Biochemist: The target is an HTH arsR-type domain-containing protein: MNDDAVFRALADASRRLLLDRLHQHNGQTLVQLCDGLDMTRQAVAKHLAQLEQANLISTQRQGREKRHFLNPVPINEIAERWIGKFERPRLTALSDLKQELERPEGDATR

The starting design is a 77-residue minibinder: SRRYRRAEERFFMRVLRRMARRSRLPTPAEVEELKRGLRRDVARAFPGASDAELEALLQAIIQEFRNFADWLARMAR

The two are predicted to dock like this:
């Protein structure tokens, strides 16, 4: 799909945390993903639905269980398109942008 | 809050779209334009906030963008 939907889904730290957990241990249920998080089960379920809509996870139903699997393809496509065009050391390019964004505004009264 | 997250999302999308459209990093002038837009969005979302509170929210969103960018670099290996 387009990059906007994927970026919108990835802009949330909670959704990135869930993807990190699936990256470490793929195939988790909702209950497993909620374990140890400071988030309600309802909030986690909503985030997972948004990730699935953006094609960032897939699901497989196994009996009464629904297991969630990281789909790295949209992440890799975005990284190749956006970061690979500018510089192979992706951290350097992003670090430079971060520094420019952190510069104070030109308000001398502060 | 949903207002904060909407402002954050809008900022992320503007930065990323600009980089993609231009195939380069933003210039310092473009960065200042992006920060002005973010400040406007944050002020609209929190109309009672002081200048100090707005600056803190601005800096928090910029840090979240850095966290997102670092995350993307890790995950795309």

How does it sit?

Structural biologist: Every structure and binding outcome here is computed, not measured. The binder's first helix lies against target Phe7, Arg8 and Trp82, and its second meets target Glu100 and Leu101. The third covers target Leu10, Arg16, Ile75 and Leu94.

Biochemist: That is our baseline. The first step is F68R, replacing a third-helix phenylalanine that rests on target Phe7, Leu10 and Arg16. Predicted gain, loss or no change?

Structural biologist: A large loss, and the binder can no longer be placed reliably. Arginine probably suits neither the hydrophobic patch nor the positive charge of target Arg16.

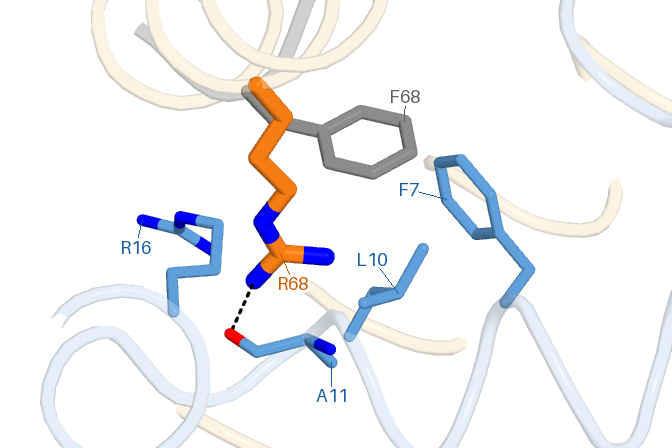
F68R near target Phe7, Leu10 and Arg16, with the old side chain gray, the new one orange and target residues blue. These views use one predicted model apiece and draw its polar contacts as dashes; only those that persist from model to model count as bonds in the text.

Biochemist: In E8L/A76L, binder Glu8 grazes target Ala11, and binder Ala76 grazes target Ile75, Asn76 and Ala79. What happens to the computed favourability of binding?

Structural biologist: It goes up, and this becomes the baseline. Binder Leu76 settles against target Ala79, while position 8 stays marginal. Better hydrophobic filling at 76 is plausible, but neither replacement is tested alone.

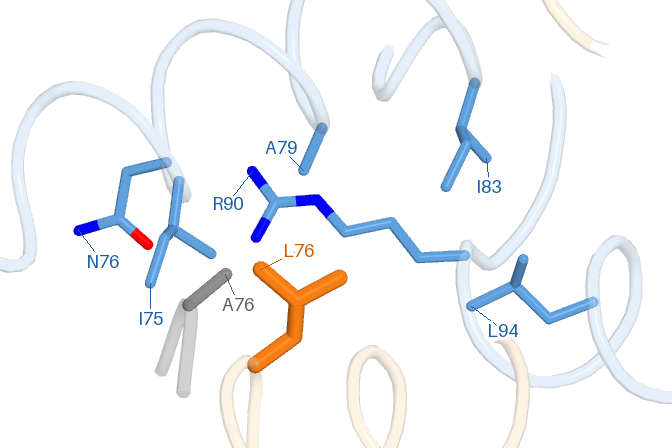
A76L among target Ile75, Asn76, Ala79 and Arg90.

Biochemist: L16F enlarges a first-helix leucine touching target Phe7 and Trp82. How does it stack up against the baseline?

Structural biologist: Roughly level in predicted binding, so leucine stays. The ring meets the same aromatic partners, suggesting either hydrophobic side chain serves.

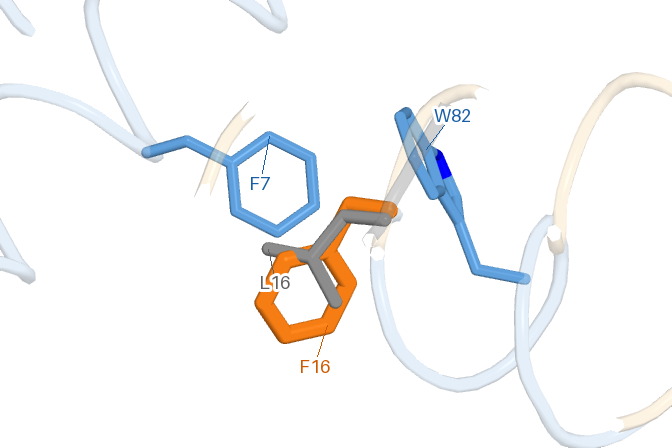
L16F beside target Phe7 and Trp82.

Biochemist: L8F/P26D changes binder Leu8, just brushing target Ala11, and a loop proline lying on target Leu97. If I ordered it, should I expect better or worse binding?

Structural biologist: Worse, by prediction, so both are dropped. Binder Phe8 engages target Ala11, but the aspartate finds no stable partner. Losing the proline's nonpolar contact may outweigh whatever the ring adds.

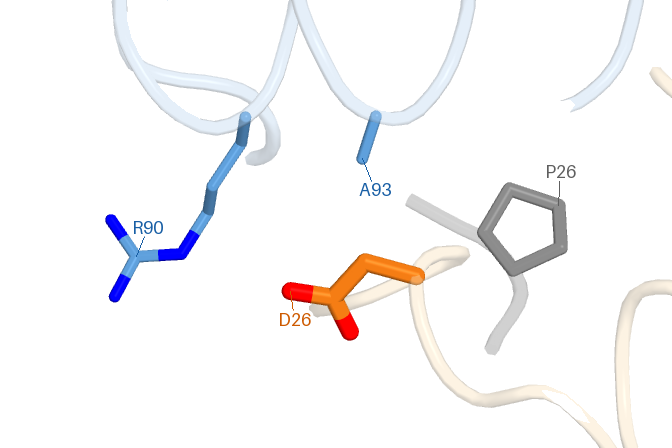
P26D with target Arg90 and Ala93, the old binder overlaid on the new pose.

Biochemist: Binder Leu25, in that loop, contacts target Ala93 and Asp96. Does L25R hurt or help predicted binding?

Structural biologist: Neither, and the baseline stands. Arginine forms a salt bridge with target Asp96 but leaves target Ala93, perhaps an even trade.

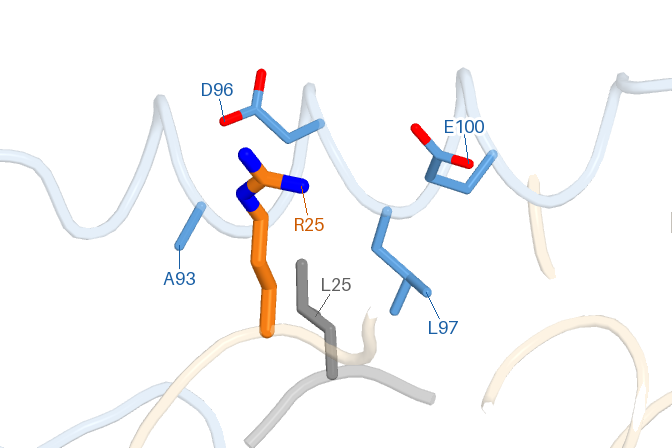
L25R near target Ala93, Asp96 and Leu97.

Biochemist: S23G/E32R alters a loop serine and a second-helix glutamate, neither in consistent contact with the target. Gain, loss or no change?

Structural biologist: A predicted gain, and both join the baseline. Binder Arg32 forms a salt bridge with target Glu100, while the glycine skims target Arg81, Trp82 and Phe86. Charge matching and a more flexible loop could each contribute.

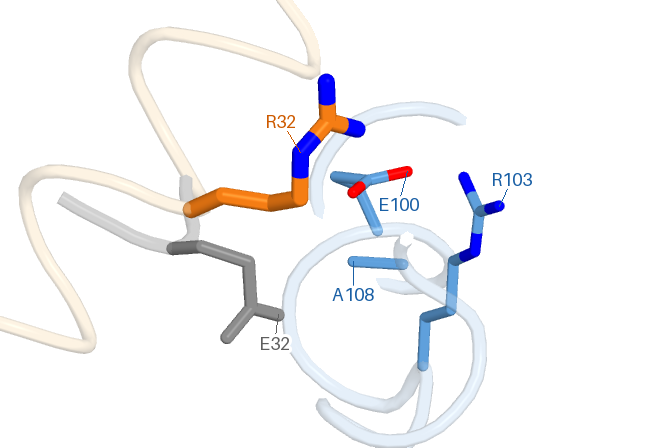
E32R with target Glu100 and Arg103.

Biochemist: Binder Arg17 pairs with target Asp4 and leans on target Phe7, while binder Leu72 touches target Leu94. How does R17Y/L72Y affect the modelled favourability of binding?

Structural biologist: It falls sharply. Binder Tyr17 meets target Trp82, without the salt bridge. Binder Tyr72 reaches target Leu10, Ile75 and Leu94, hydrogen bonding to the isoleucine's backbone. The lost charge pair or crowding at 72 could be responsible.

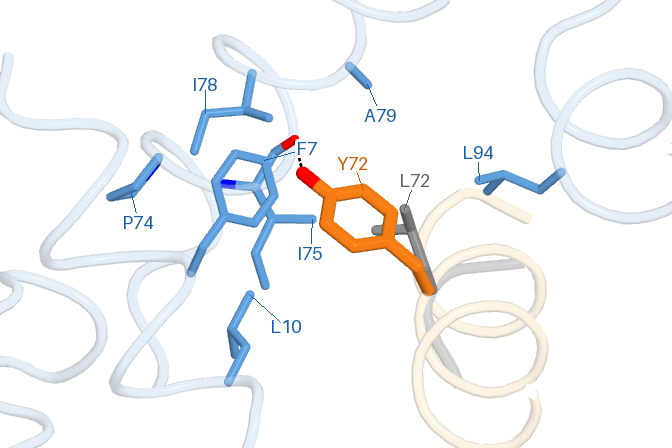
L72Y among target Leu10, Ile75 and Leu94.

Biochemist: In the baseline, binder Phe68 now rests on target Leu10 and Arg16. How does F68M compare?

Structural biologist: It falls behind in predicted binding. Methionine touches target Phe7 and Leu10 but loses target Arg16. Hydrophobicity alone seems insufficient, and the broad, flat ring probably fits better.

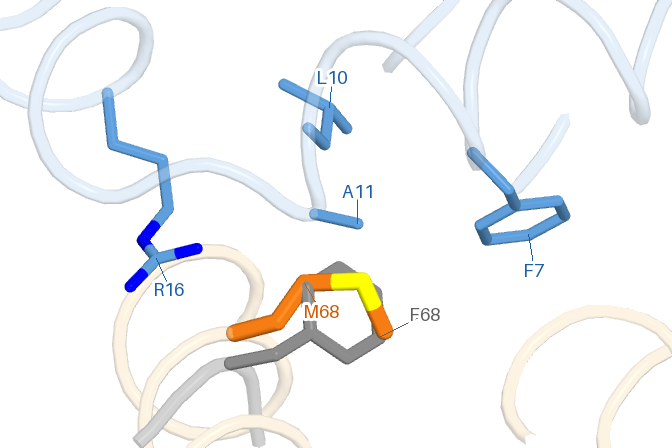
F68M beside target Phe7, Leu10 and Arg16.

Biochemist: E9A/A20L changes a glutamate salt-bridged to target Arg8 and an alanine against target Phe7, both in the first helix. Is it worth ordering?

Structural biologist: Predicted binding is far worse. Binder Ala9 has no lasting contact, and the leucine meets target Asp3, Arg81 and Trp82. Removing the salt bridge may be costly, as may adding bulk where alanine fits.

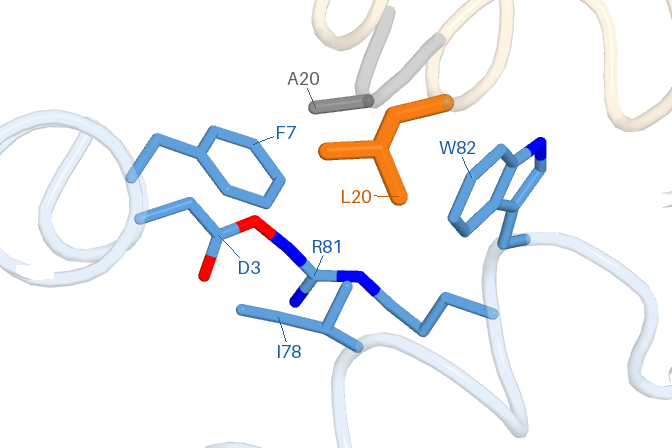
A20L near target Asp3, Phe7, Arg81 and Trp82.

Biochemist: Binder Leu72 sits on target Leu94, and binder Leu76 on target Ala79 and Arg90. Does L72I/L76K help or hurt?

Structural biologist: It hurts predicted binding badly. Isoleucine contacts target Ala79 instead of Leu94. Lysine also touches that alanine but brings positive charge near target Arg90. Repulsion and altered packing are both plausible causes.

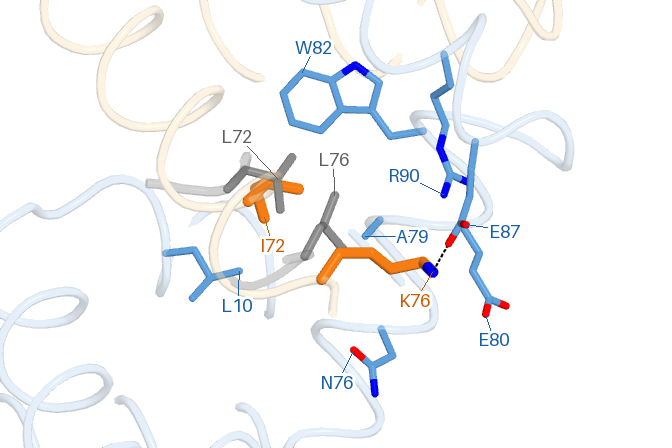
L72I/L76K with target Ala79, Trp82 and Arg90.

Biochemist: R77K replaces the binder's terminal arginine, which only brushes target Leu91. Any gain or loss?

Structural biologist: Essentially no predicted change, so arginine stays. Lysine lies more firmly against target Leu91, but keeping the same charge at a chain end probably alters little.

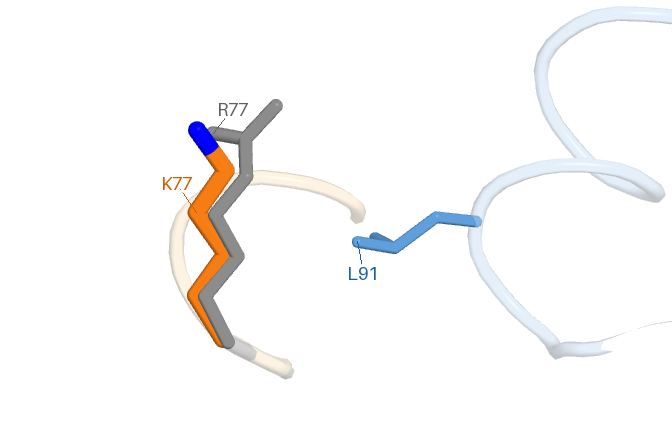
R77K beside target Leu91.

Biochemist: Binder Gly23 skims target Arg81, Trp82 and Phe86, and binder Met75 nestles against target His23, Leu70 and Ile75. What does G23F/M75K do to computed favourability?

Structural biologist: It drops steeply. The phenylalanine meets target Lys85, and the lysine trades methionine's packing for a salt bridge with target Asp20. That may be a poor exchange, though losing glycine could also strain the loop.

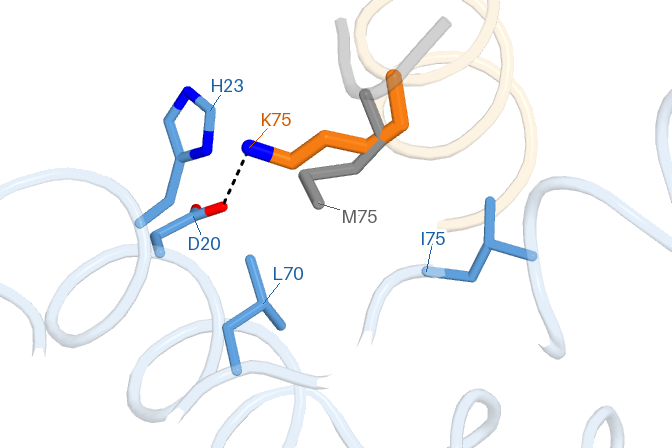
M75K among target Asp20, His23, Leu70 and Ile75.

Biochemist: M19N/L76Y replaces a first-helix methionine on target Trp82 and the leucine on target Ala79 and Arg90. Where does it stand against the baseline?

Structural biologist: Far behind in predicted binding. Asparagine still touches target Trp82, while tyrosine keeps leucine's partners and adds target Asn76 and a hydrogen bond to target Glu80. These contacts don't explain the drop, although a polar amide may suit tryptophan poorly, and binder Leu72 leaves target Leu94.

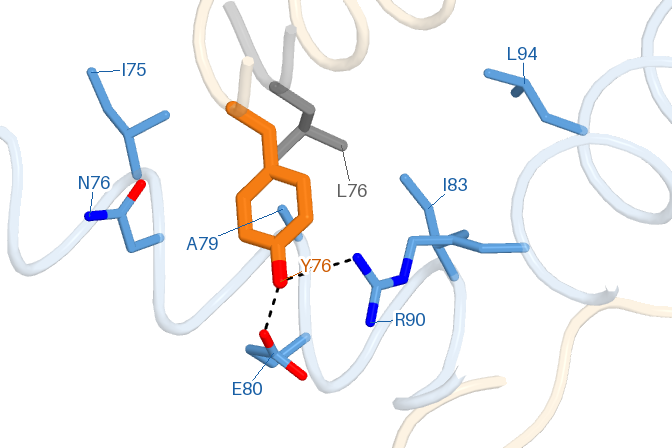
L76Y near target Asn76, Ala79, Glu80 and Arg90.

Biochemist: Suppose I order E9W/F68V, changing the glutamate paired with target Arg8 and the ring on target Leu10 and Arg16. Better or worse?

Structural biologist: Binding is expected to be much worse. Tryptophan contacts target Arg8 and hydrogen bonds to target Asp4, but cannot form the salt bridge. Valine, like methionine, touches target Phe7 and Leu10 while missing target Arg16. Either loss could matter.

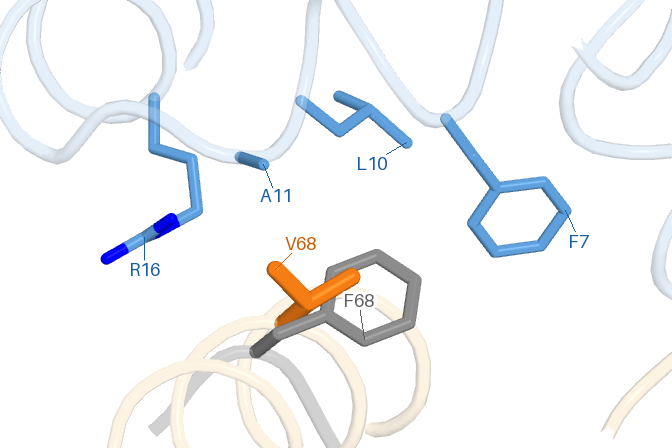
F68V with target Phe7, Leu10 and Arg16.

Biochemist: Binder Ala69, in the third helix, touches target Lys98. Does A69L hurt or help?

Structural biologist: It helps predicted binding and enters the baseline. Leucine reaches target Leu97 as well as Lys98, and binder Arg66 gains a hydrogen bond to that lysine's backbone. The larger side chain probably fills spare room.

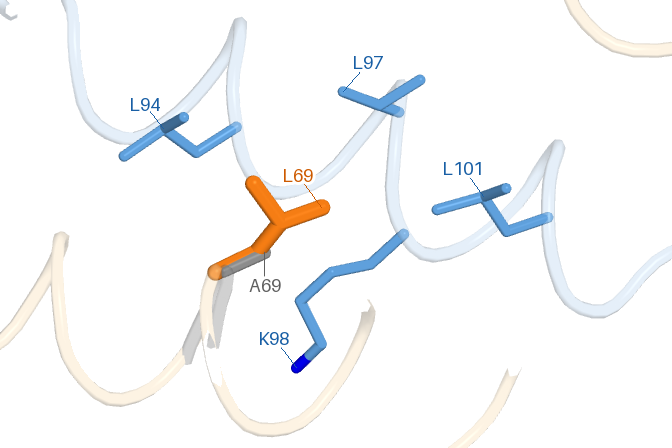
A69L among target Leu94, Leu97, Lys98 and Leu101.

Biochemist: Binder Arg66, though close to the like charge of target Lys98, also lies on target Leu101 and pairs with target Glu102. Gain, loss or no change from R66W?

Structural biologist: A large predicted loss. Tryptophan simply rests against target Lys98. Relieving the repulsion apparently cannot repay the lost salt bridge, hydrogen bond and packing.

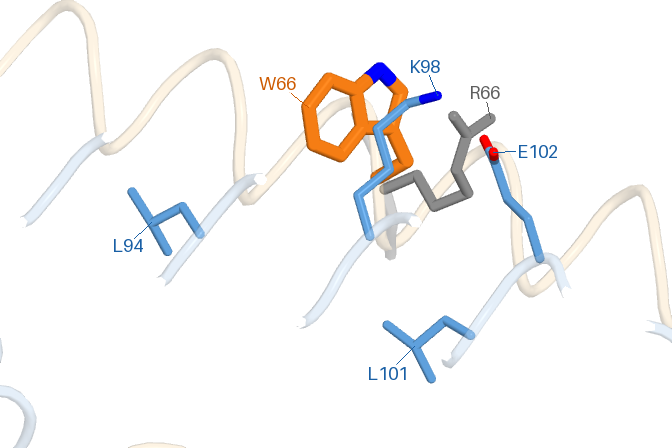
R66W near target Lys98, Leu101 and Glu102.

Biochemist: Which design ranks highest overall?

Structural biologist: The one carrying E8L/S23G/E32R/A69L/A76L, with a confidently modelled interface and predicted binding far better than the start: SRRYRRALERFFMRVLRRMARRGRLPTPAEVRELKRGLRRDVARAFPGASDAELEALLQAIIQEFRNFLDWLARMLR

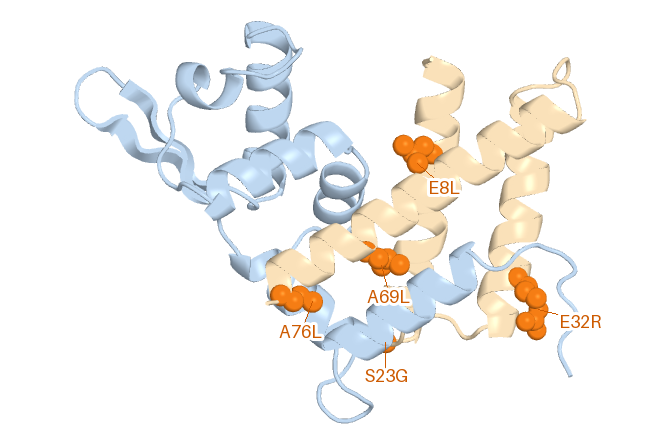
The final complex, with the target pale blue, the binder pale orange and side chains that differ from the start as orange spheres.

Biochemist: So what does this target want from a binder?

Structural biologist: The predictions favor a hydrophobic face edged with complementary charges. Single replacements give the clearest evidence: phenylalanine at binder position 68 against target Leu10 and Arg16, leucine at 69 against target Leu97, and arginine at 66 for target Glu102. Position 16 accepts leucine or phenylalanine. Binder Trp71 also spans target Leu10, Leu19 and Ile75, though no step tests it.

Paired replacements suggest, less certainly, keeping binder Met19, Pro26, Leu72, Met75 and Leu76 for packing, with small residues at 20 and 23. They also support binder Glu9, Arg17 and Arg32 opposite target Arg8, Asp4 and Glu100, respectively. The predictions argue against putting charge into the third helix's hydrophobic contacts, or trading salt bridges for aromatic bulk, even when new contacts appear.